A binder at this site on cytidine deaminase faces a mixed surface. Small and branched nonpolar side chains lie among glutamates, polar amides and exposed loop backbone, so covering the hydrophobic parts risks taking water from polar groups that then need new partners.

Target sequence: MDEQVKSKLLEAAAQALENAYSPYSGISVAAAVMDDRGRIFSGVNVENASLGLTICAERNAIARAVADGAKSIEAVLIISSIGAIPPCGACRQVIAEFAMPETPILLAFEGKIIEERTLGELLPDAFKLNRDKGRS

Starting nanobody sequence: ELQLVESGGGLVQAGGSLTVSCAASGRTFRRIFEGWSRQAPGKERELVAGINSRGYIYYADTVKGRFTISRDNAKNTLYLQMNSLKPEDTAMYYCAALVFDSSGKFSYYWGQGTQVTVSG

Predicted structure:
């Protein structure tokens, strides 16, 4: 992946990070995603007192991208205040709805990219409903 | 040009308490996150406490309940109060700040560190 794209993803996520809503854990997370047209969308984690209702940064970024017409996600960057933390299982599944297994997942900490993985490495054999059957 | 200077480290007996501080000076920046990391010989650097611009506080599990982070905005100083210290807490303690600099660029600043040594 082009270094300019990595830098743009990092800057977008970093700019969003200060707006993370994390009063319960103190863990700030932001994500930036790139869509099929090269547009970049950011999101932050939004915690809830009922912790199961917490929405992760990656899902918020993807929802924003899809709401603006994105057809697929071509890259994901995640920055967190506590380390280079991979997405949780739920977020991996949401990414897999819009992204191919070779899609890069970048993990950032302390203002820099620490690790580059692929979606397929993080979620082998992702759950899918068979859309090819059409109306079946 | 943000400068971070730690102080307050030293030798303390197990079970004791110590406060380290981090004074910030230089050009004013918009701060995103500030924190304390520690590094013991032969170990990886570990974030032990942090506070973001909204005041949300993080503690590592290894220090939760014993350490308290706080910030004095008037003095532009970050504190770490360490209670019930253990030999395992022996490390160089670094403060750090994640900021947007005056040009709007994303930047990470570190202090030189202050040594905390806990004797058994």
């Amino acid at each position: 992946m082009d270094e300019q794209v990595k830098s743009k993803l990092l800057e977008a996520a970093a700019q969003a990070l200060e707006n993370a809503y994390s009063p319960y854990s103190g863990i700030s997370v932001a994500a930036a995603v790139m869509d099929d047209r090269g547009r970049i969308f950011s999101g932050v984690n939004v915690e809830n007192a009922s912790l199961g209702l917490t929405i992760c940064a990656e899902r918020n970024a993807i929802a924003r991208a899809v709401a603006d017409g994105a057809k697929s996600i071509e890259a994901v960057l995640i920055i967190s205040s506590i380390g280079a933390i991979p997405p949780c299982g739920a977020c991996r599944q949401v990414i897999a709805e819009f992204a191919m297994p070779e899609t890069p997942i970048l993990l950032a900490f302390e203002g820099k990219i620490i690790e580059e993985r692929t979606l397929g490495e993080l979620l082998p054999d992702a759950f899918k409903l068979n859309r090819d059957k059409g109306r079946s | 040009e943000l400068q971070l200077v730690e102080s307050g480290g030293g030798l303390v007996q197990a079970g004791g308490s110590l406060t380290v501080s981090c004074a910030a000076s230089g050009r004013t920046f918009r701060r995103i996150f500030e924190g304390w990391s520690r590094q013991a010989p032969g170990k990886e650097r570990e974030l032990v406490a942090g506070i973001n611009s909204r005041g949300y506080i993080y503690y590592a599990d290894t220090v939760k309940g014993r350490f308290t982070i706080s910030r004095d905005n008037a003095k532009n100083t970050l504190y770490l109060q360490m209670n019930s210290l253990k030999p395992e807490d022996t490390a160089m303690y670094y403060c750090a700040a994640l900021v947007f600099d005056s040009s709007g660029k994303f930047s990470y600043y570190w202090g030189q560190g202050t040594q905390v040594t806990v004797s058994g």

All structures here are computer models, and the effects on binding are predicted from their interfaces rather than measured. Numbering is sequential along each chain and follows no antibody scheme. Residues belong to the nanobody unless assigned to the target, and each mutant is compared with the parent sequence, the best design up to that point.

## Mutant 1: positions 33 and 57

With F33->E and I57->W, predicted affinity decreases sharply. In the parent sequence, F33 of CDR1 rests against target S81, while I57 of CDR2 only grazes target S25 and G26. The mutant cannot be placed reliably on the target. Burying a carboxylate or crowding the loop with an indole could each be responsible.

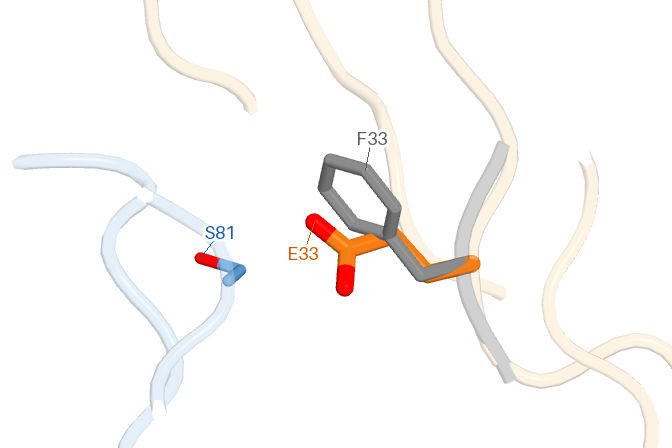
F33->E near target S81, overlaid on the parent pose, with the old side chain gray, the new one orange and target residues blue. Throughout, dashed lines are the polar contacts of just the one model drawn; some don't hold up in repeat predictions, and the text doesn't count them.

## Mutant 2: positions 52 and 56

N52->D with Y56->F gives a large predicted loss. Beforehand, N52 hydrogen-bonds to target S28 and Y56 lies along target Y21, S22 and P23; afterward, no dependable binding mode emerges. Phenylalanine keeps the ring, whereas aspartate adds charge and removes a hydrogen-bond donor. That makes position 52 a plausible cause, though this pair does not isolate it.

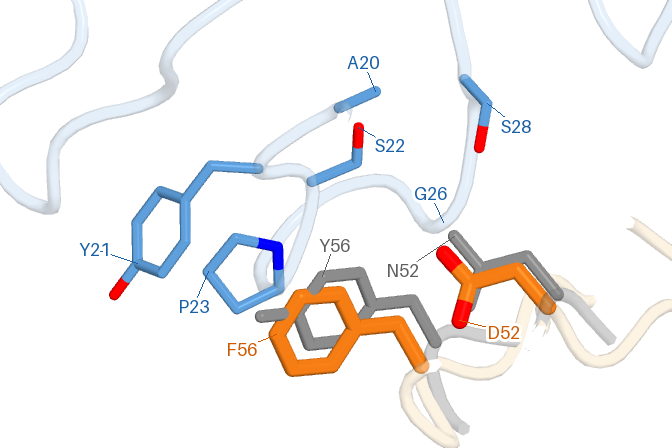
Y56->F and N52->D with target Y21, S22, P23 and S28.

## Mutant 3: positions 32 and 56

The mutant carrying I32->V and Y56->F comes out ahead in the prediction. V32 still meets target L17 and E18, F56 still covers target Y21 through P23, and S53 gains a hydrogen bond to the target E18 backbone. The tyrosine hydroxyl appears dispensable, which points further toward N52->D in the previous loss. Both mutations enter the parent sequence, with their separate contributions unresolved.

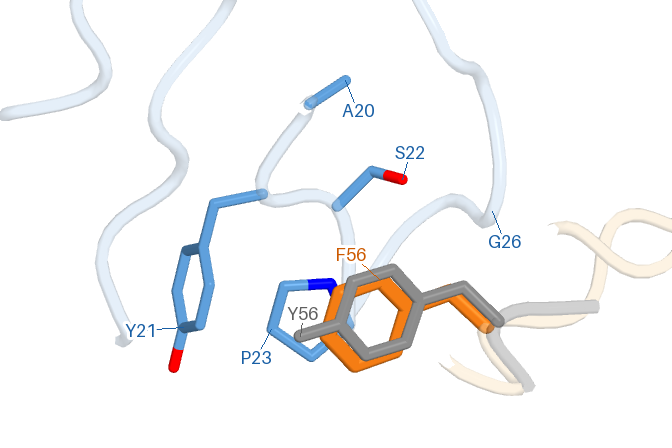
Y56->F beside target A20 through P23 and G26.

## Mutant 4: positions 33, 56 and 58

For F33->M, F56->H and Y58->F, predicted affinity is much lower. The mutations disturb F33 at target S81, F56 at target Y21 through P23, and Y58 across target G26, I27 and I82. The mutant's placement is uncertain, so the lost ring at 33, the more polar ring at 56 and the missing hydroxyl at 58 all remain possible causes.

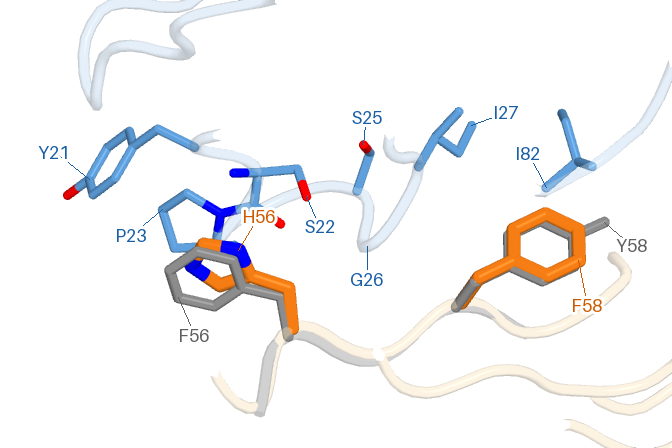
Y58->F and F56->H overlaid on the parent pose, with target Y21, P23, G26, I27 and I82.

## Mutant 5: positions 56, 100 and 108

Combining F56->V, F100->Y and Y108->H leaves the mutant far behind in the prediction. In the parent CDR3, F100 touches target A14 and Q15, and Y108 both leans on and hydrogen-bonds to target E110. No convincing complex is obtained. Valine probably covers less of the target loop than F56 does, but either CDR3 mutation may also contribute.

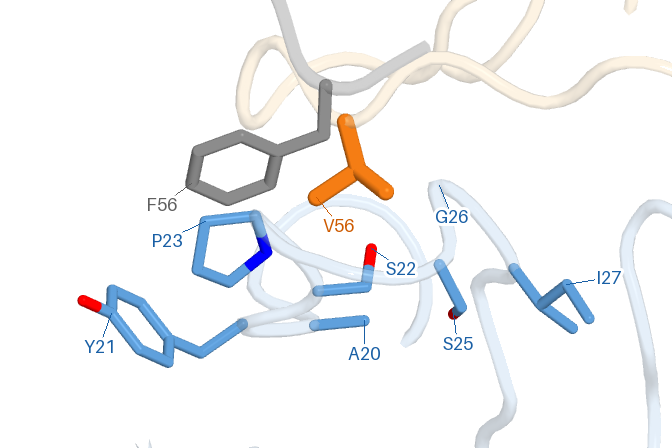
F56->V overlaid on the parent pose, near target Y21, S22 and P23.

## Mutant 6: positions 32 and 98

V32->I and L98->F together increase predicted affinity. The restored isoleucine has the same partners as valine, target L17 and E18. The clearer change is in CDR3: L98 scarcely reaches target L17 and G111, whereas F98 settles against target A14, L17, I79 and G111. The larger ring probably fills a nonpolar space between helix and strand. Both mutations are carried forward.

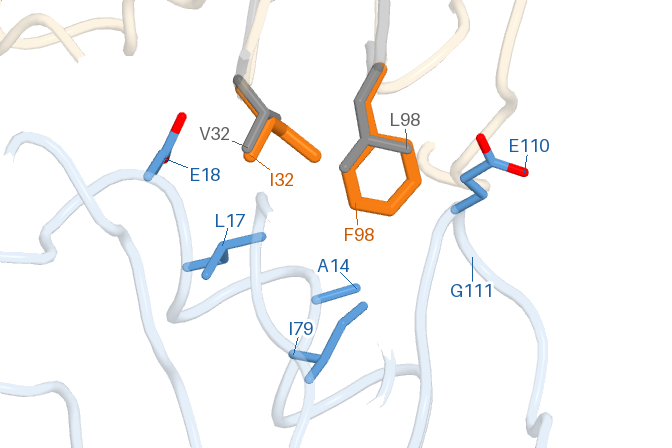
L98->F and V32->I with target A14, L17, E18, I79 and G111.

## Mutant 7: positions 30 and 108

A large predicted loss follows R30->T and Y108->F. R30 forms a salt bridge with target E18, and Y108 lies against target E110. Threonine cannot supply the charge, and phenylalanine has no hydroxyl to offer a carboxylate. Both glutamates may therefore lose suitable partners, although the mutant yields no trustworthy pose in which to check this.

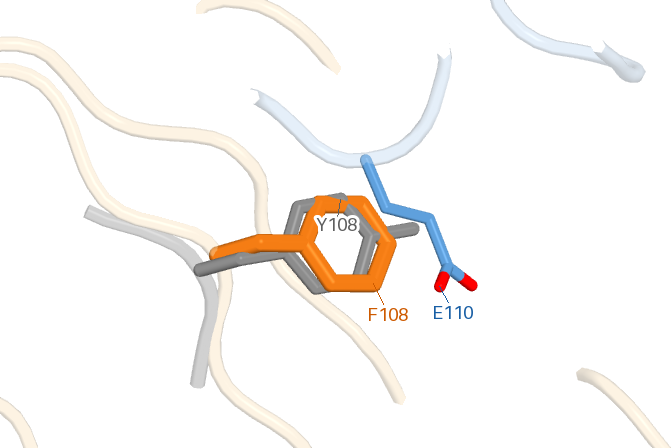
Y108->F next to target E110.

## Mutant 8: positions 31 and 33

With R31->V and F33->Y, predicted affinity is higher. Neither residue at 31 makes a lasting target contact. Y33 keeps the contact with target S81 and adds one with target L17, suggesting that the longer aromatic side chain spans this gap better. An indirect effect of V31 is also possible, and both mutations join the parent sequence.

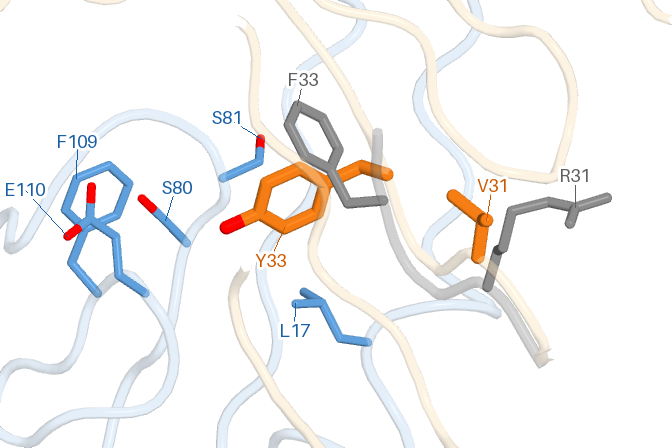
F33->Y and R31->V with target L17, S80, S81, F109 and E110.

## Mutant 9: positions 54 and 106

R54->Y plus F106->T lowers predicted affinity. R54 hydrogen-bonds to the target N19 backbone, and Y54 also bonds to that residue while resting against it. T106 gains hydrogen bonds to target E11 and touches target Q15, but gives up target L10 and G111. Although F100 now reaches target E18, R30 loses its packing there and N52 loses its bond to target S28. The new polar contacts apparently do not repay these losses.

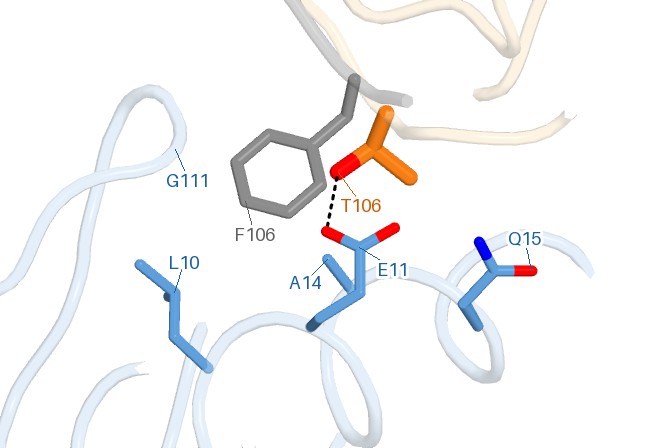
F106->T with target L10, E11, A14, Q15 and G111.

## Mutant 10: positions 100 and 108

After F100->L and Y108->R, predicted affinity decreases steeply. L100 retains target Q15 but loses target A14. R108 forms a salt bridge with target E110, yet also sits near the like charge of target K112. F98 and F106 pick up target E110, while F98 leaves target A14 and L17 and R30 loses packing against target E18. Repulsion and poorer coverage of the helix may outweigh the added ion pair.

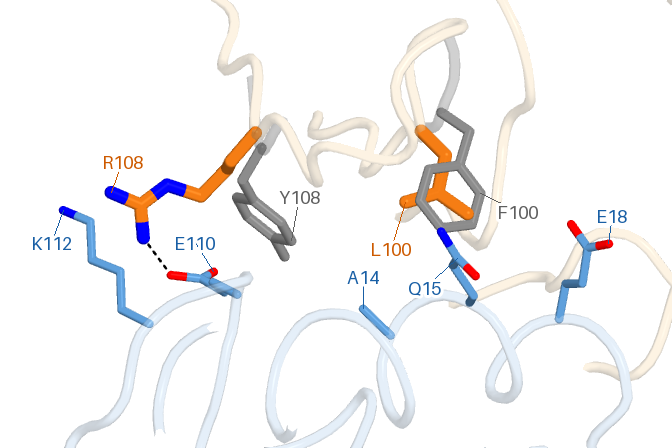
Y108->R and F100->L with target A14, Q15, E18, E110 and K112.

## Mutant 11: positions 56, 100 and 108

The combination F56->H, F100->Q and Y108->H comes out far behind in the prediction. H56 preserves the loop contacts and adds a hydrogen bond to the target S22 backbone, and H108 stays on target E110. Q100, however, loses target A14 and only brushes target Q15. The nanobody shifts, and F106 separates from target L10, E11 and G111, suggesting that the cost lies mainly in CDR3 packing.

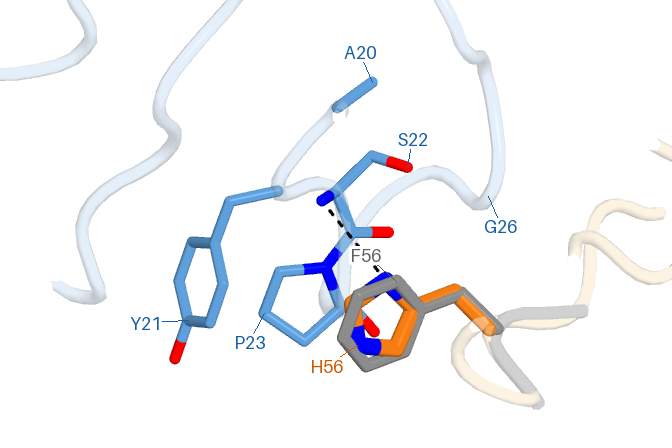
F56->H beside target A20 through P23 and G26.

## Mutant 12: positions 33, 98 and 100

Y33->M, F98->H and F100->H produce a large predicted loss. Together, the parent rings cover target A14, Q15, L17, I79, S81 and G111, and the mutant has no well-defined orientation. Histidine is smaller and more polar than phenylalanine, and methionine lacks a flat face, so each could fit this largely nonpolar patch less well.

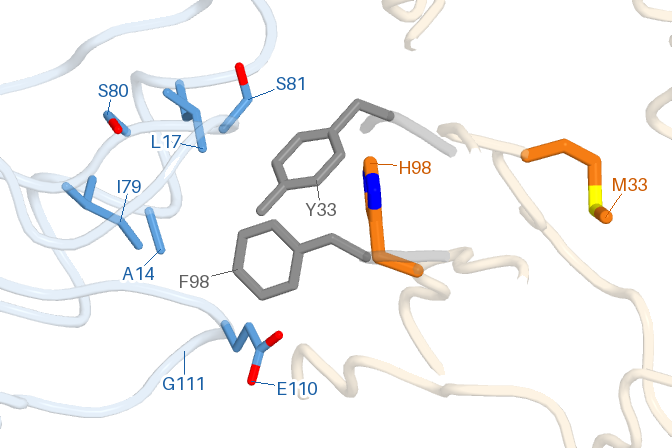
F98->H and Y33->M overlaid on the parent pose, with target A14, L17, I79, S81 and G111.

## Mutant 13: positions 54 and 100

When R54->V accompanies F100->Y, predicted affinity is far lower. Valine cannot reproduce the arginine side chain's hydrogen bonding near target N19, and tyrosine brings a hydroxyl to the contact with target A14 and Q15. As in mutant 5, which also carries Y100, the complex is poorly defined, but neither mutant tests that mutation alone.

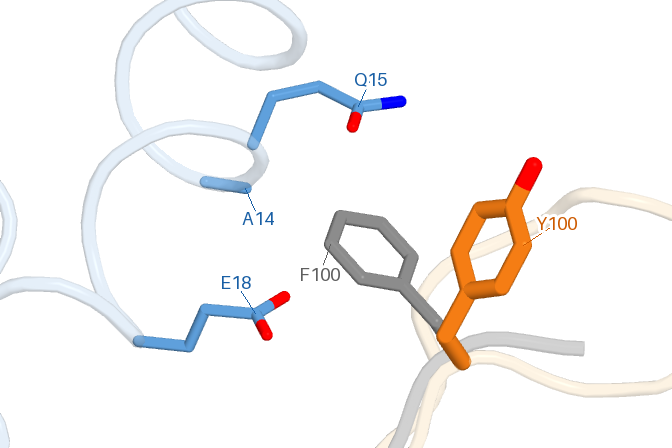
F100->Y overlaid on the parent pose, near target A14, Q15 and E18.

## Mutant 14: positions 106 and 108

F106->Y and Y108->W give a predicted loss. W108 remains against target E110. Y106 keeps target A14 but exchanges target L10, E11 and G111 for target Q15, which F100 no longer touches. The bulkier rings may fit less comfortably, though these rearranged contacts alone do not establish why.

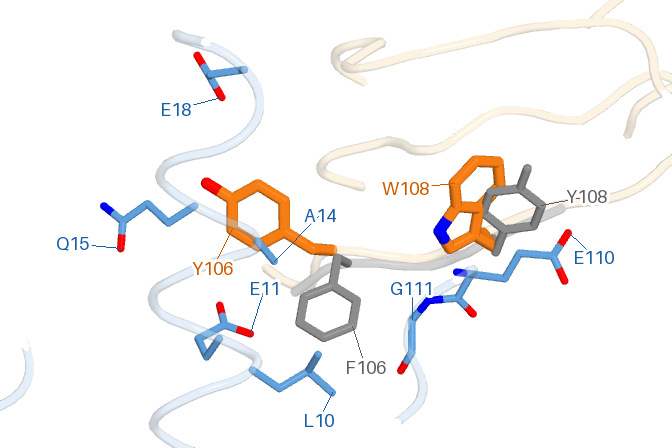
F106->Y and Y108->W with target L10, E11, A14, Q15, E110 and G111.

## Mutant 15: positions 28, 29 and 54

T28->V, F29->L and R54->K yield a predicted gain. Positions 28 and 29 have no persistent target contact before or after. K54 lies against target N19 without the former backbone hydrogen bond. F106 takes over target Q15 from F100 and loses target L10 and G111. These contacts do not explain the gain, since similar shifts accompany the loss in mutant 14. All three mutations are retained.

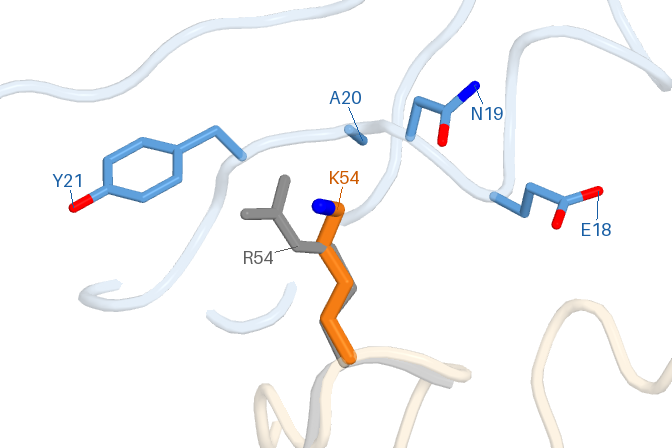
R54->K beside target E18, N19, A20 and Y21.

## Mutant 16: positions 53 and 106

With S53->E and F106->Y, predicted affinity decreases greatly. S53 sits at the edge of contact with target E18, so a glutamate there could repel it. Y106 adds a hydroxyl to the ring lying on target A14 and Q15, and again appears in a losing mutant. Without a reliable model of the complex, both explanations stay tentative.

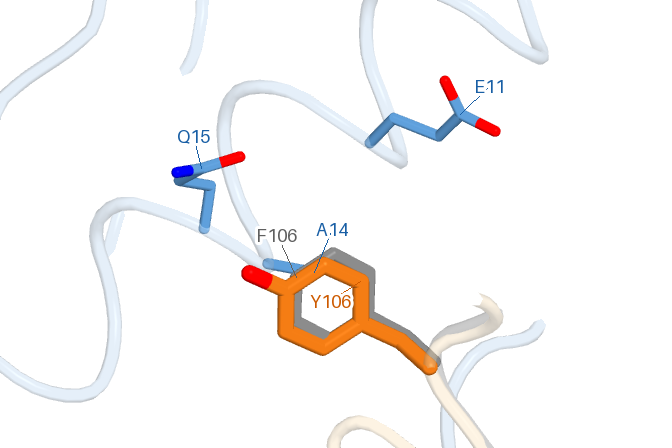
F106->Y overlaid on the parent pose, near target E11, A14 and Q15.

## Mutant 17: positions 33 and 52

The pair Y33->V and N52->Q falls far behind in the prediction. Valine is probably too short to span target L17 and S81 as Y33 does, and glutamine's extra methylene may misplace the amide that bonds to target S28. The mutant finds no clear binding position, leaving either cause open.

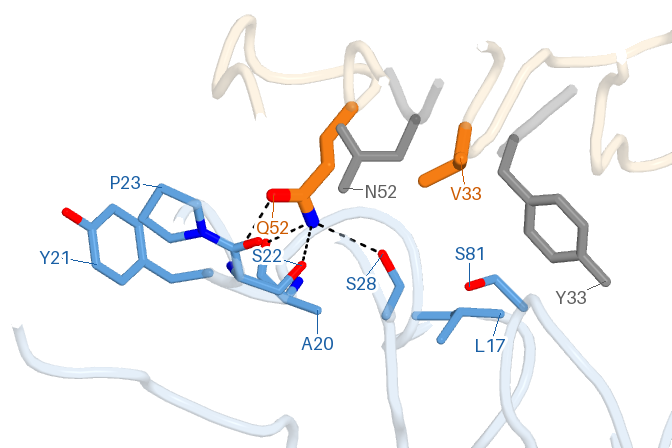
N52->Q and Y33->V with target L17, A20 through P23, S28 and S81.

## The resulting design and the target's preferences

Mutant 15 is the best design overall, with a confidently modelled interface and much higher predicted affinity than the start. It carries T28->V, F29->L, R31->V, F33->Y, R54->K, Y56->F and L98->F.

Final sequence: ELQLVESGGGLVQAGGSLTVSCAASGRVLRVIYEGWSRQAPGKERELVAGINSKGFIYYADTVKGRFTISRDNAKNTLYLQMNSLKPEDTAMYYCAAFVFDSSGKFSYYWGQGTQVTVSG

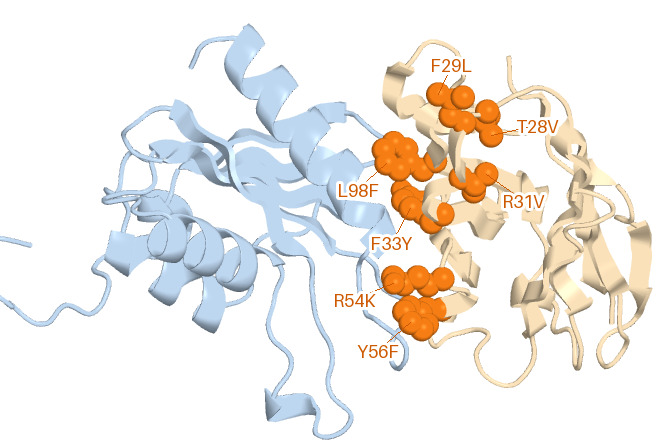
The whole final complex, with the target pale blue, the binder pale orange and side chains that differ from the start as orange spheres.

The predictions favor an aromatic interface with a few well-placed polar partners, although preferences at single positions are inferred from combined mutations. F98 covers target A14, L17, I79 and G111, supported by I32 and Y33 at target L17 and by F106 on the helix. F56 and Y58 lie along the target loop from Y21 to I27, and Y58 and framework L47 meet target I82. Phenylalanine also remains favored at 100, despite having no steady contact in the final model.

For the target's polar groups, the predictions favor cationic R30 at target E18, the short amide of N52 at target S28, a long basic side chain at 54 beside target N19, and Y108 at target E110. They disfavor combinations that remove the ring at 33, put smaller or more polar residues at 98, 100 or 106, introduce acids at 52 or 53, or place a positive charge near target K112. An added hydrogen bond or salt bridge brings no predicted gain here when it comes with poorer packing across the helix.